# Shaping a Minibinder Against a HalOD1 Domain

A valine stands in a short helical stretch of the target, with a proline beside it and an aspartate on either side of the pair. This greasy spot in acidic surroundings belongs to the HalOD1 output domain-containing protein from Halorientalis, and it formed part of the site for a 93-residue minibinder. All structures and binding changes described here were computed, and none was observed in an experiment.

Target sequence: MNTIKERQRPVQPTDAVVRAVASVRDVDPVDLNRPLFMAVDPDALDRLFESRADGLSVTFRYHGHDVEVRSDLTVVVDGTAVEPER

Starting binder: SETFGEKVERMYIKYVARAAPTPEQRQKLKEIKKAVGDPEKVRKVVEEFVELVKRSGASPEEIRLAEKFRERMFKLIEKVEKGEIPSDEEENN

Backbone model:
Amino acid sequence: MNTIKERQRPVQPTDAVVRAVASVRDVDPVDLNRPLFMAVDPDALDRLFESRADGLSVTFRYHGHDVEVRSDLTVVVDGTAVEPER
Amino acid sequence: SETFGEKVERMYIKYVARAAPTPEQRQKLKEIKKAVGDPEKVRKVVEEFVELVKRSGASPEEIRLAEKFRERMFKLIEKVEKGEIPSDEEENN
């Protein structure tokens, strides 16, 4: 059974991005020294994904990483998809 | 269902995505996370955090973000105290 645990899924792209980058760097999100707003407007990012458009992908650099956010809120950091649940 | 501590972490993420806490403010935020096993202590530290932001020469926007963080945290504290969300049994044993 490949059931995704709903309580651990990101609810917005900003949540997904911050968690993914913090996970790759093996730190708590509070320890990321660079806020997301310096790389992309978090409110605009969240609003863009509200449409649920298939095929939507946004890429940017954040905290020294190449970050891609896909329409299903999968986050790819430096070419590696980061699992949303830990 | 998510525990109090897991919901607190989502509130952190909303805050740190939009604000640039100073090193001192970051340390205060860490105190909140360490206290999630004691919601009354969390309430006190959240107030200390907001006061720290206000006295740090913060912009009106930074103050607004800190006050919104407090509002969200206090709602979570009320819910965990009422038993409406699972507590994070302390890992102090």

In the starting model, binder helix 1 laid I13 against target D15, V18, R19 and P29. Binder A17 formed backbone hydrogen bonds with target L36 and F37, and binder R18 paired with target D43 and D46. Binder V16, R26, L29 and K30 gathered around the valine, target V30, while binder K30 and K33 formed salt bridges to target D31 and D28, respectively.

Each trial applied one or two swaps to the template, meaning the best design up to that point.

## Trial 1: A20L

In simulations of the complex, the A20L variant was predicted to bind far less favorably than the template. Binder A20, in the loop after helix 1, had rested against target P35, but with leucine there the complex could not be modelled reliably. A loop lying this close to the target may have little room beyond a methyl group. Alanine stayed.

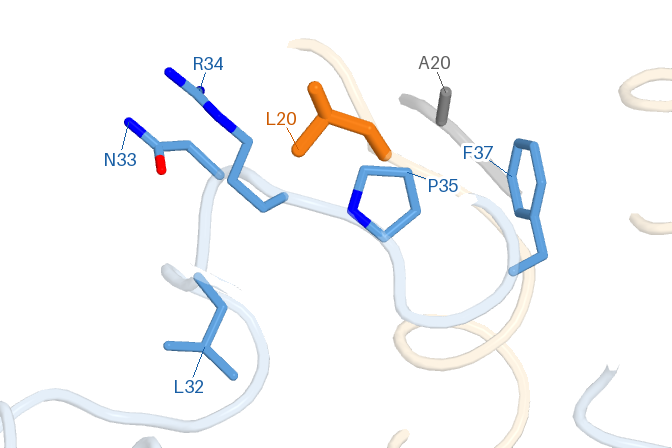
Binder swap A20L near target N33, P35 and F37, with the old side chain in gray, the new one in orange and target residues in blue. In every panel, a dashed line is a polar contact in that particular model; the text follows the consensus of the predictions, so the two can differ.

## Trial 2: A19G

The binder with A19G was predicted to underperform the template by a wide margin. Alanine and glycine both merely grazed target P35, although binder I13 lost its contact with target D15. Glycine frees the backbone, so it may have loosened the loop that follows A17 and R18. The swap was dropped.

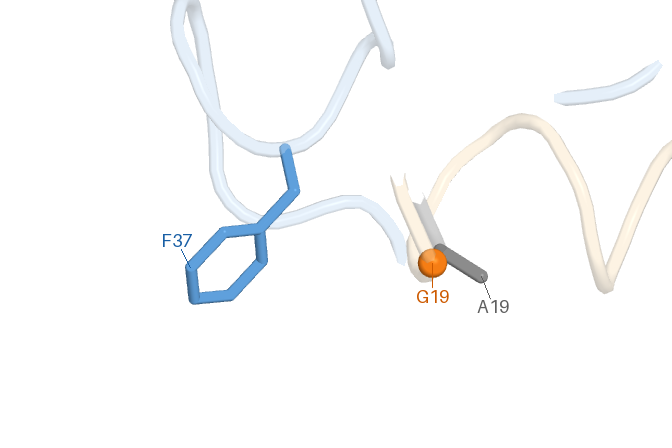
Binder swap A19G beside target F37.

## Trial 3: E2D and R26V

The complex with the E2D and R26V variant was modelled as much less tight than the template's, and both swaps were discarded. Binder E2 had no lasting contact, whereas R26 had leaned on target V30. The variant gave no trustworthy arrangement. Short, branched valine lacks arginine's reach and charge, which makes it the likelier cause, but the swaps were not separated.

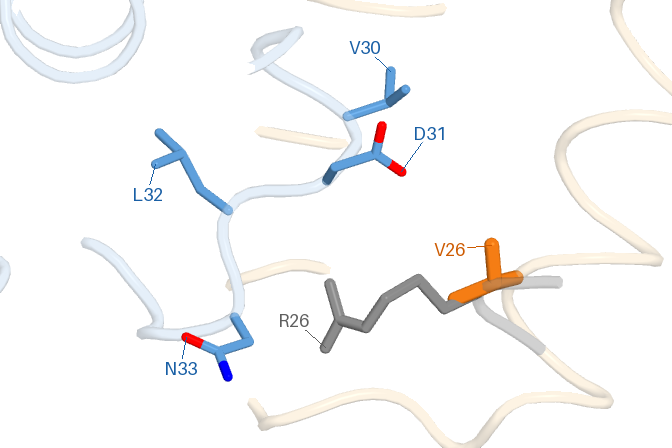
Binder swap R26V near target V30, D31, L32 and N33.

## Trial 4: I13M

In simulations, the I13M variant was computed to bind much less favorably than the template. Binder I13 had nestled among target V18, P29, D15 and R19, and methionine left the binder's placement uncertain. The two side chains are similar in size and both nonpolar, so the site probably favors isoleucine's compact, branched shape over a flexible chain. I13 was retained.

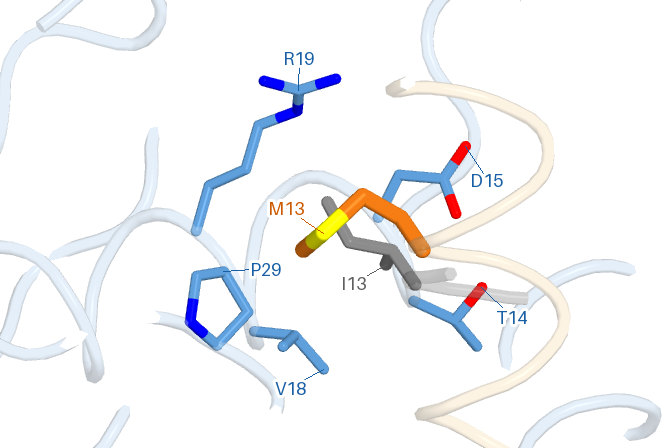
Binder swap I13M among target D15, V18, R19 and P29.

## Trial 5: R10Y and I13Q

The binder with R10Y and I13Q fell far short of the template in the prediction, and neither swap was kept. Binder R10 had only brushed target D15 and R19, while I13 was well seated. No dependable complex emerged. Glutamine is unbranched like methionine, and also polar, so it plausibly suited the site poorly, though the tyrosine may have contributed.

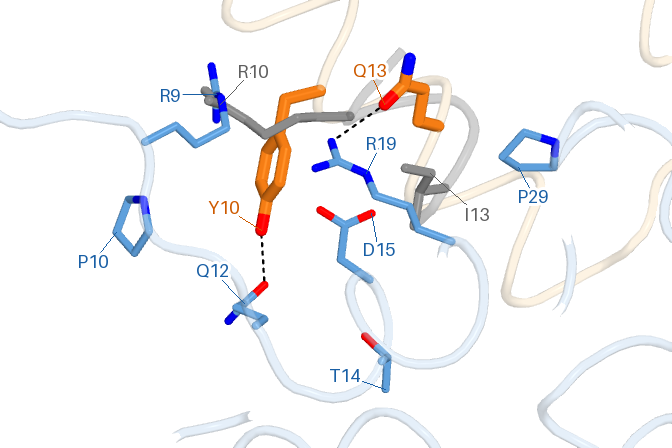
Binder swaps R10Y and I13Q near target Q12, D15, R19 and P29.

## Trial 6: A20F and K33R

The complex with the A20F and K33R variant was predicted to be far weaker, leaving the template unchanged. Binder A20 had touched target P35 and binder K33 had paired with target D28, but the variant's contacts could not be established. Arginine preserves the positive charge, whereas phenylalanine adds even more bulk than leucine did. Crowding at position 20 is therefore a reasonable, unproven explanation.

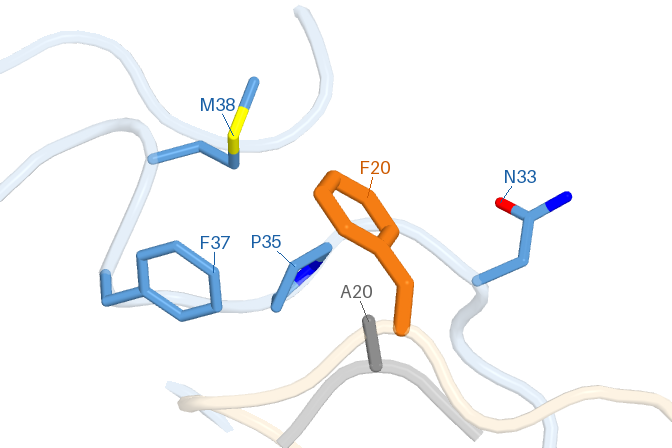
Binder swap A20F near target N33, P35, F37 and M38.

## Trial 7: E2I and R26Y

In simulations, the E2I and R26Y variant was predicted to bind less favorably than the template, and it was set aside. Binder position 2 remained out of contact. Y26 lay against target N33 instead of V30, and binder V16 and L29 also lost V30. Binder E9 gained target P29, but binder R10 approached the similarly charged target R19. The ring may have shifted the binder off the valine, although E2I was not tested alone.

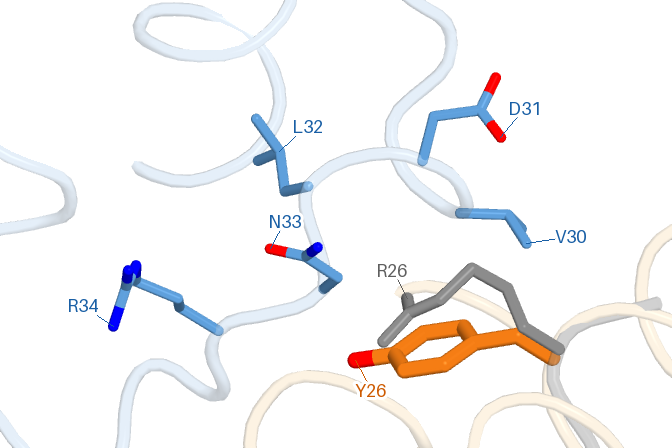
Binder swap R26Y near target V30, D31 and N33.

## Trial 8: S1I and K33H

The binder with S1I and K33H was computed to underperform the template, so neither swap survived. Binder position 1 had no stable partner before or after. At position 33, the salt bridge to target D28 disappeared with nothing in its place. Histidine is shorter than lysine and mostly neutral, which probably accounts for the loss, though S1I may share in the outcome.

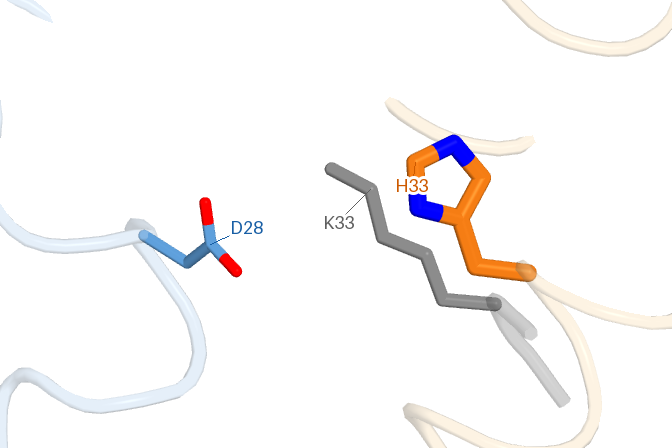
Binder swap K33H opposite target D28.

## Trial 9: K14H and R26L

The complex with the K14H and R26L variant was modelled as less tight, and the template stood. Binder K14's hydrogen bond to target Q12 dwindled to a glancing contact with histidine. L26 did not hold target V30, and binder V16, L29 and K30 lost it too. Either swap could be responsible, but a greasier residue at position 26 did not guarantee better packing.

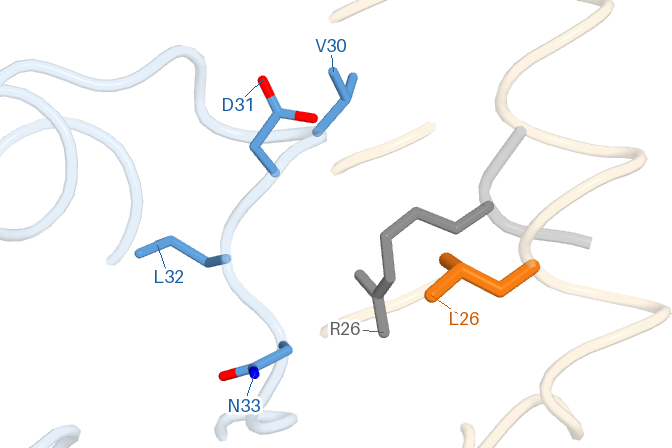
Binder swap R26L near target V30, D31, L32 and N33.

## Trial 10: K33Y

In simulations, the K33Y variant was predicted to bind less favorably than the template. Like histidine, tyrosine gave up the salt bridge to target D28 and found no other lasting partner. With only one swap involved, this was firmer evidence that a positive charge facing the aspartate helps. Lysine remained.

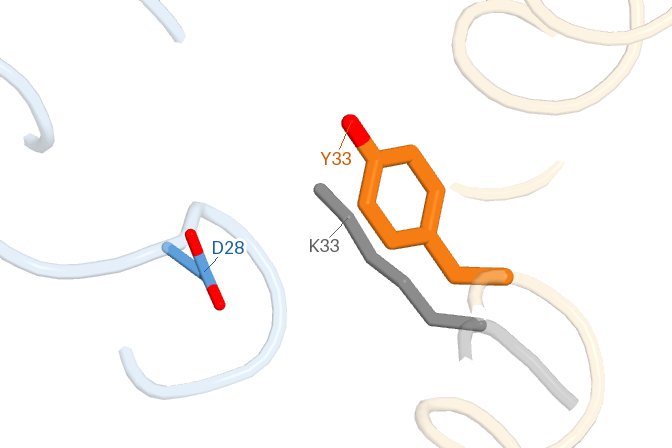
Binder swap K33Y opposite target D28.

## Trial 11: R26W

The binder with R26W was predicted to trail the template by a long way. Binder R26 had lain along target V30, and with tryptophan no convincing complex was found. This swap isolated position 26, suggesting that a broad, rigid ring is a poor substitute for a slender, charged chain beside target V30 and D31. It was rejected.

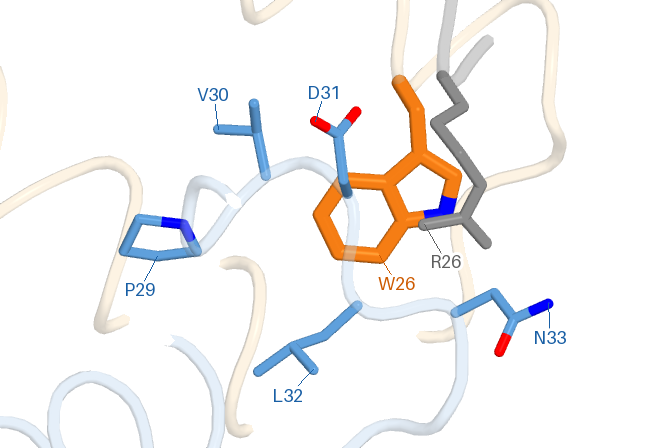
Binder swap R26W near target P29, V30, D31 and N33.

## Trial 12: E61K

The complex with the E61K variant was predicted to be tighter than the template's. Binder position 61 lies in helix 4, and neither glutamate nor lysine engaged the target, so the contacts do not explain the gain. Reversing the charge may have eased long-range repulsion from this acidic target or steadied the binder's fold. The variant became the template.

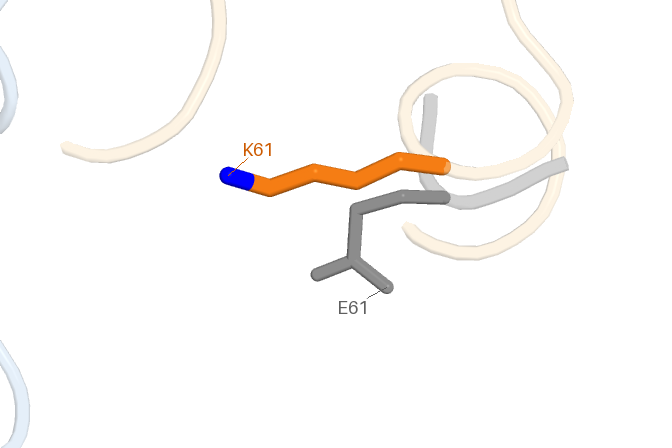
Binder swap E61K, with no target residue close enough to be drawn.

## Trial 13: Y12F and L29N

In simulations, the Y12F and L29N variant was computed to bind far less favorably than the new template, and both swaps were dropped. In that template, binder Y12 of helix 1 hydrogen-bonded to target D28, and both Y12 and L29 pressed against target V30. The variant could not be placed with confidence. Losing the tyrosine hydroxyl, setting a polar amide against the valine, or both could explain the result.

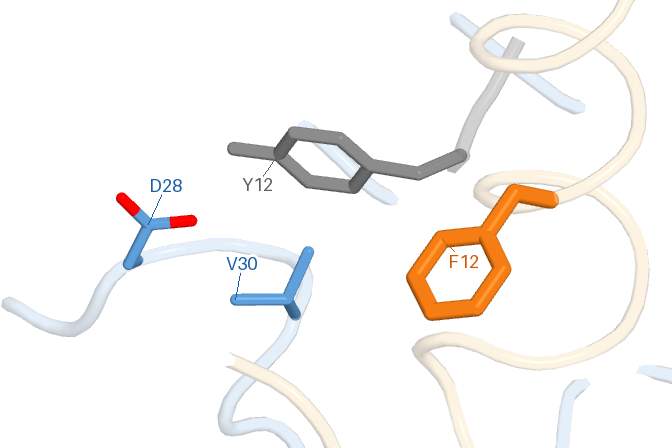
Binder swap Y12F beside target D28 and V30.

## Trial 14: A19I

The binder with A19I roughly matched the template in predicted binding. Binder A19 had skimmed target P35 and F37, and isoleucine skimmed only P35. Binder R26 gained a salt bridge to target D31, while binder R18 lost one to target D46. Together with A19G, this suggested that position 19 tolerates bulk better than backbone freedom. The template kept its alanine.

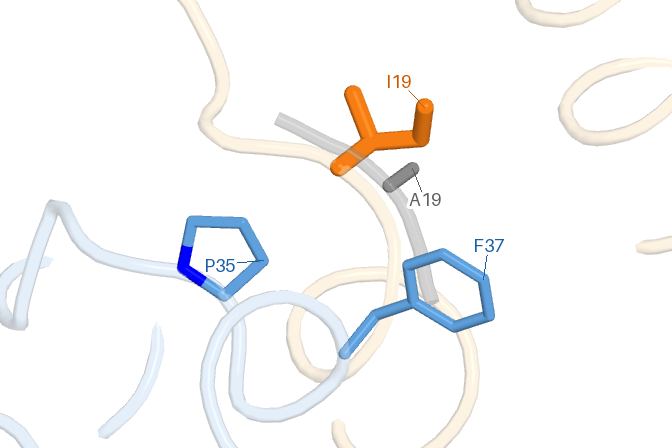
Binder swap A19I near target P35 and F37.

## Trial 15: Y12F and R26K

The complex with the Y12F and R26K variant was modelled as tighter than the template's, and this design took over as the template, with E61K retained.

Binder F12 stayed against target V30 but gave up the hydrogen bond to target D28. Binder K26 also held V30 and added a hydrogen bond to the backbone of target L32. Like arginine, lysine offers a hydrocarbon stem and a charged tip, and its smaller tip may fit here more easily. The gain came even though binder K30 lost V30, and binder E9 left target R19 to sit near the like-charged target D28. Neither swap can be credited alone, but the tolerance of F12 here pointed to L29N as the likelier problem in trial 13.

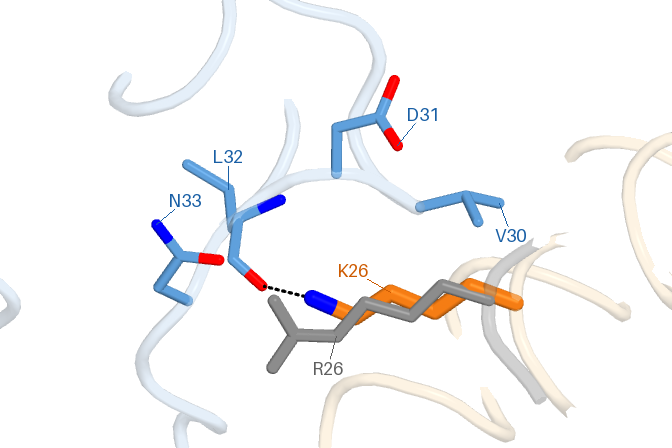
Binder swap R26K near target V30, D31, L32 and N33.

## Trial 16: L29D

In simulations, the L29D variant was predicted to bind far less favorably than the template. Binder L29 had covered part of target V30, and aspartate yielded no reliable complex. Asparagine and aspartate both replace a hydrocarbon surface with a polar one, which probably suits the valine badly. Aspartate also brings negative charge toward target D28 and D31. Leucine was kept.

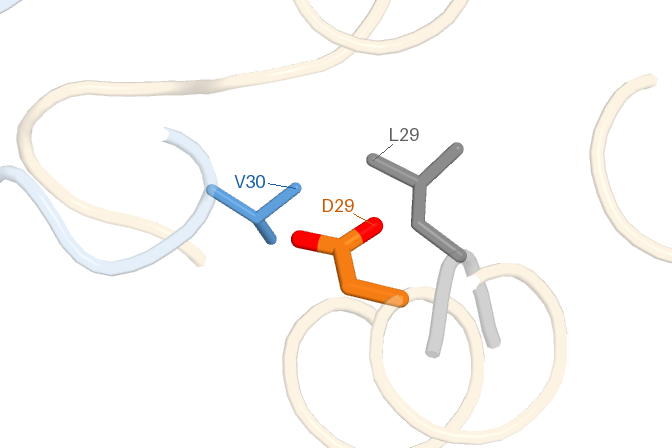
Binder swap L29D beside target V30, with the variant laid onto the earlier design's pose.

## Trial 17: A20L

The binder with A20L, this time built on the updated template, was predicted to underperform it greatly. Binder A20 had lightly touched target P35 and F37. Leucine only grazed target N33, and binder K26 lost its hydrogen bond to the target L32 backbone. As in trials 1 and 6, extra bulk seemed to interfere with the loop's close approach. The template was unchanged.

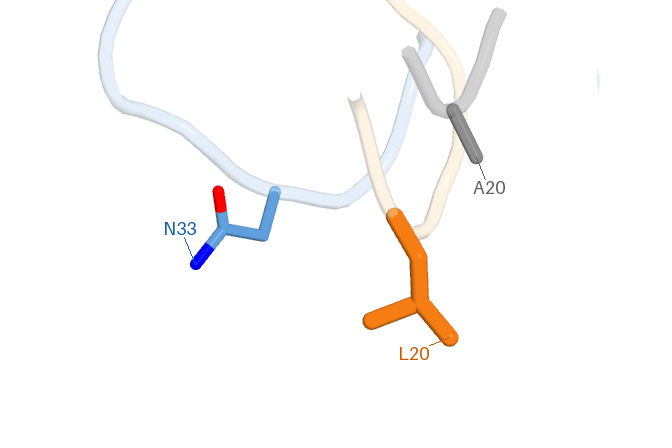
Binder swap A20L near target N33, with the old binder laid onto the new pose.

## The resulting design

The best design came from trial 15 and carried Y12F, R26K and E61K. Its interface was modelled with confidence, and it was predicted to bind far better than the starting binder.

Final binder: SETFGEKVERMFIKYVARAAPTPEQKQKLKEIKKAVGDPEKVRKVVEEFVELVKRSGASPKEIRLAEKFRERMFKLIEKVEKGEIPSDEEENN

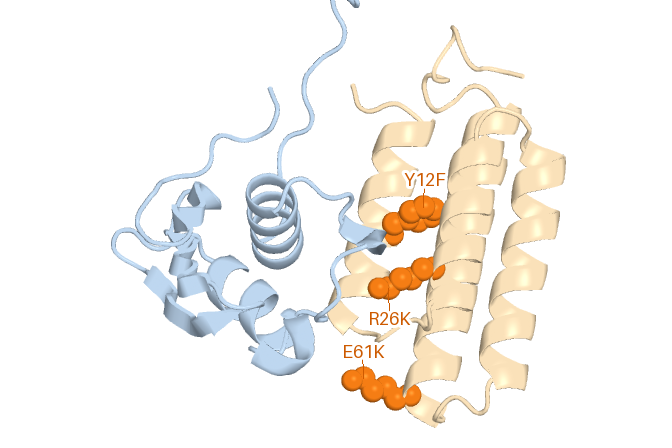
The whole final complex, with the target in pale blue, the binder in pale orange and the side chains that differ from the start as orange spheres.

## What this target wants from a binder

The predictions favor a nonpolar collar around target V30, supplied by binder F12, V16, L29 and the stem of K26. Position 29 fared best as leucine, and position 26 as a long, flexible, positive residue. Binder position 13 favored branched isoleucine against target V18 and P29. Binder A17 supplied backbone hydrogen bonds to target L36 and F37, although it was never varied.

Around this core, the models favor positive side chains facing the target's aspartates. Binder K33 pairs with target D28, binder K30 with target D31, and binder R18 with target D43 and D46. Of these, only K33 was tested. A lysine at binder position 61 also helped without touching the target.

The predictions argue against bulk at binder position 20, glycine at 19, unbranched replacements at 13 and polar residues at 29. They also disfavor uncharged rings at 33 and aromatic or branched hydrophobic residues at 26, with the caution that several of those swaps were tried only in pairs.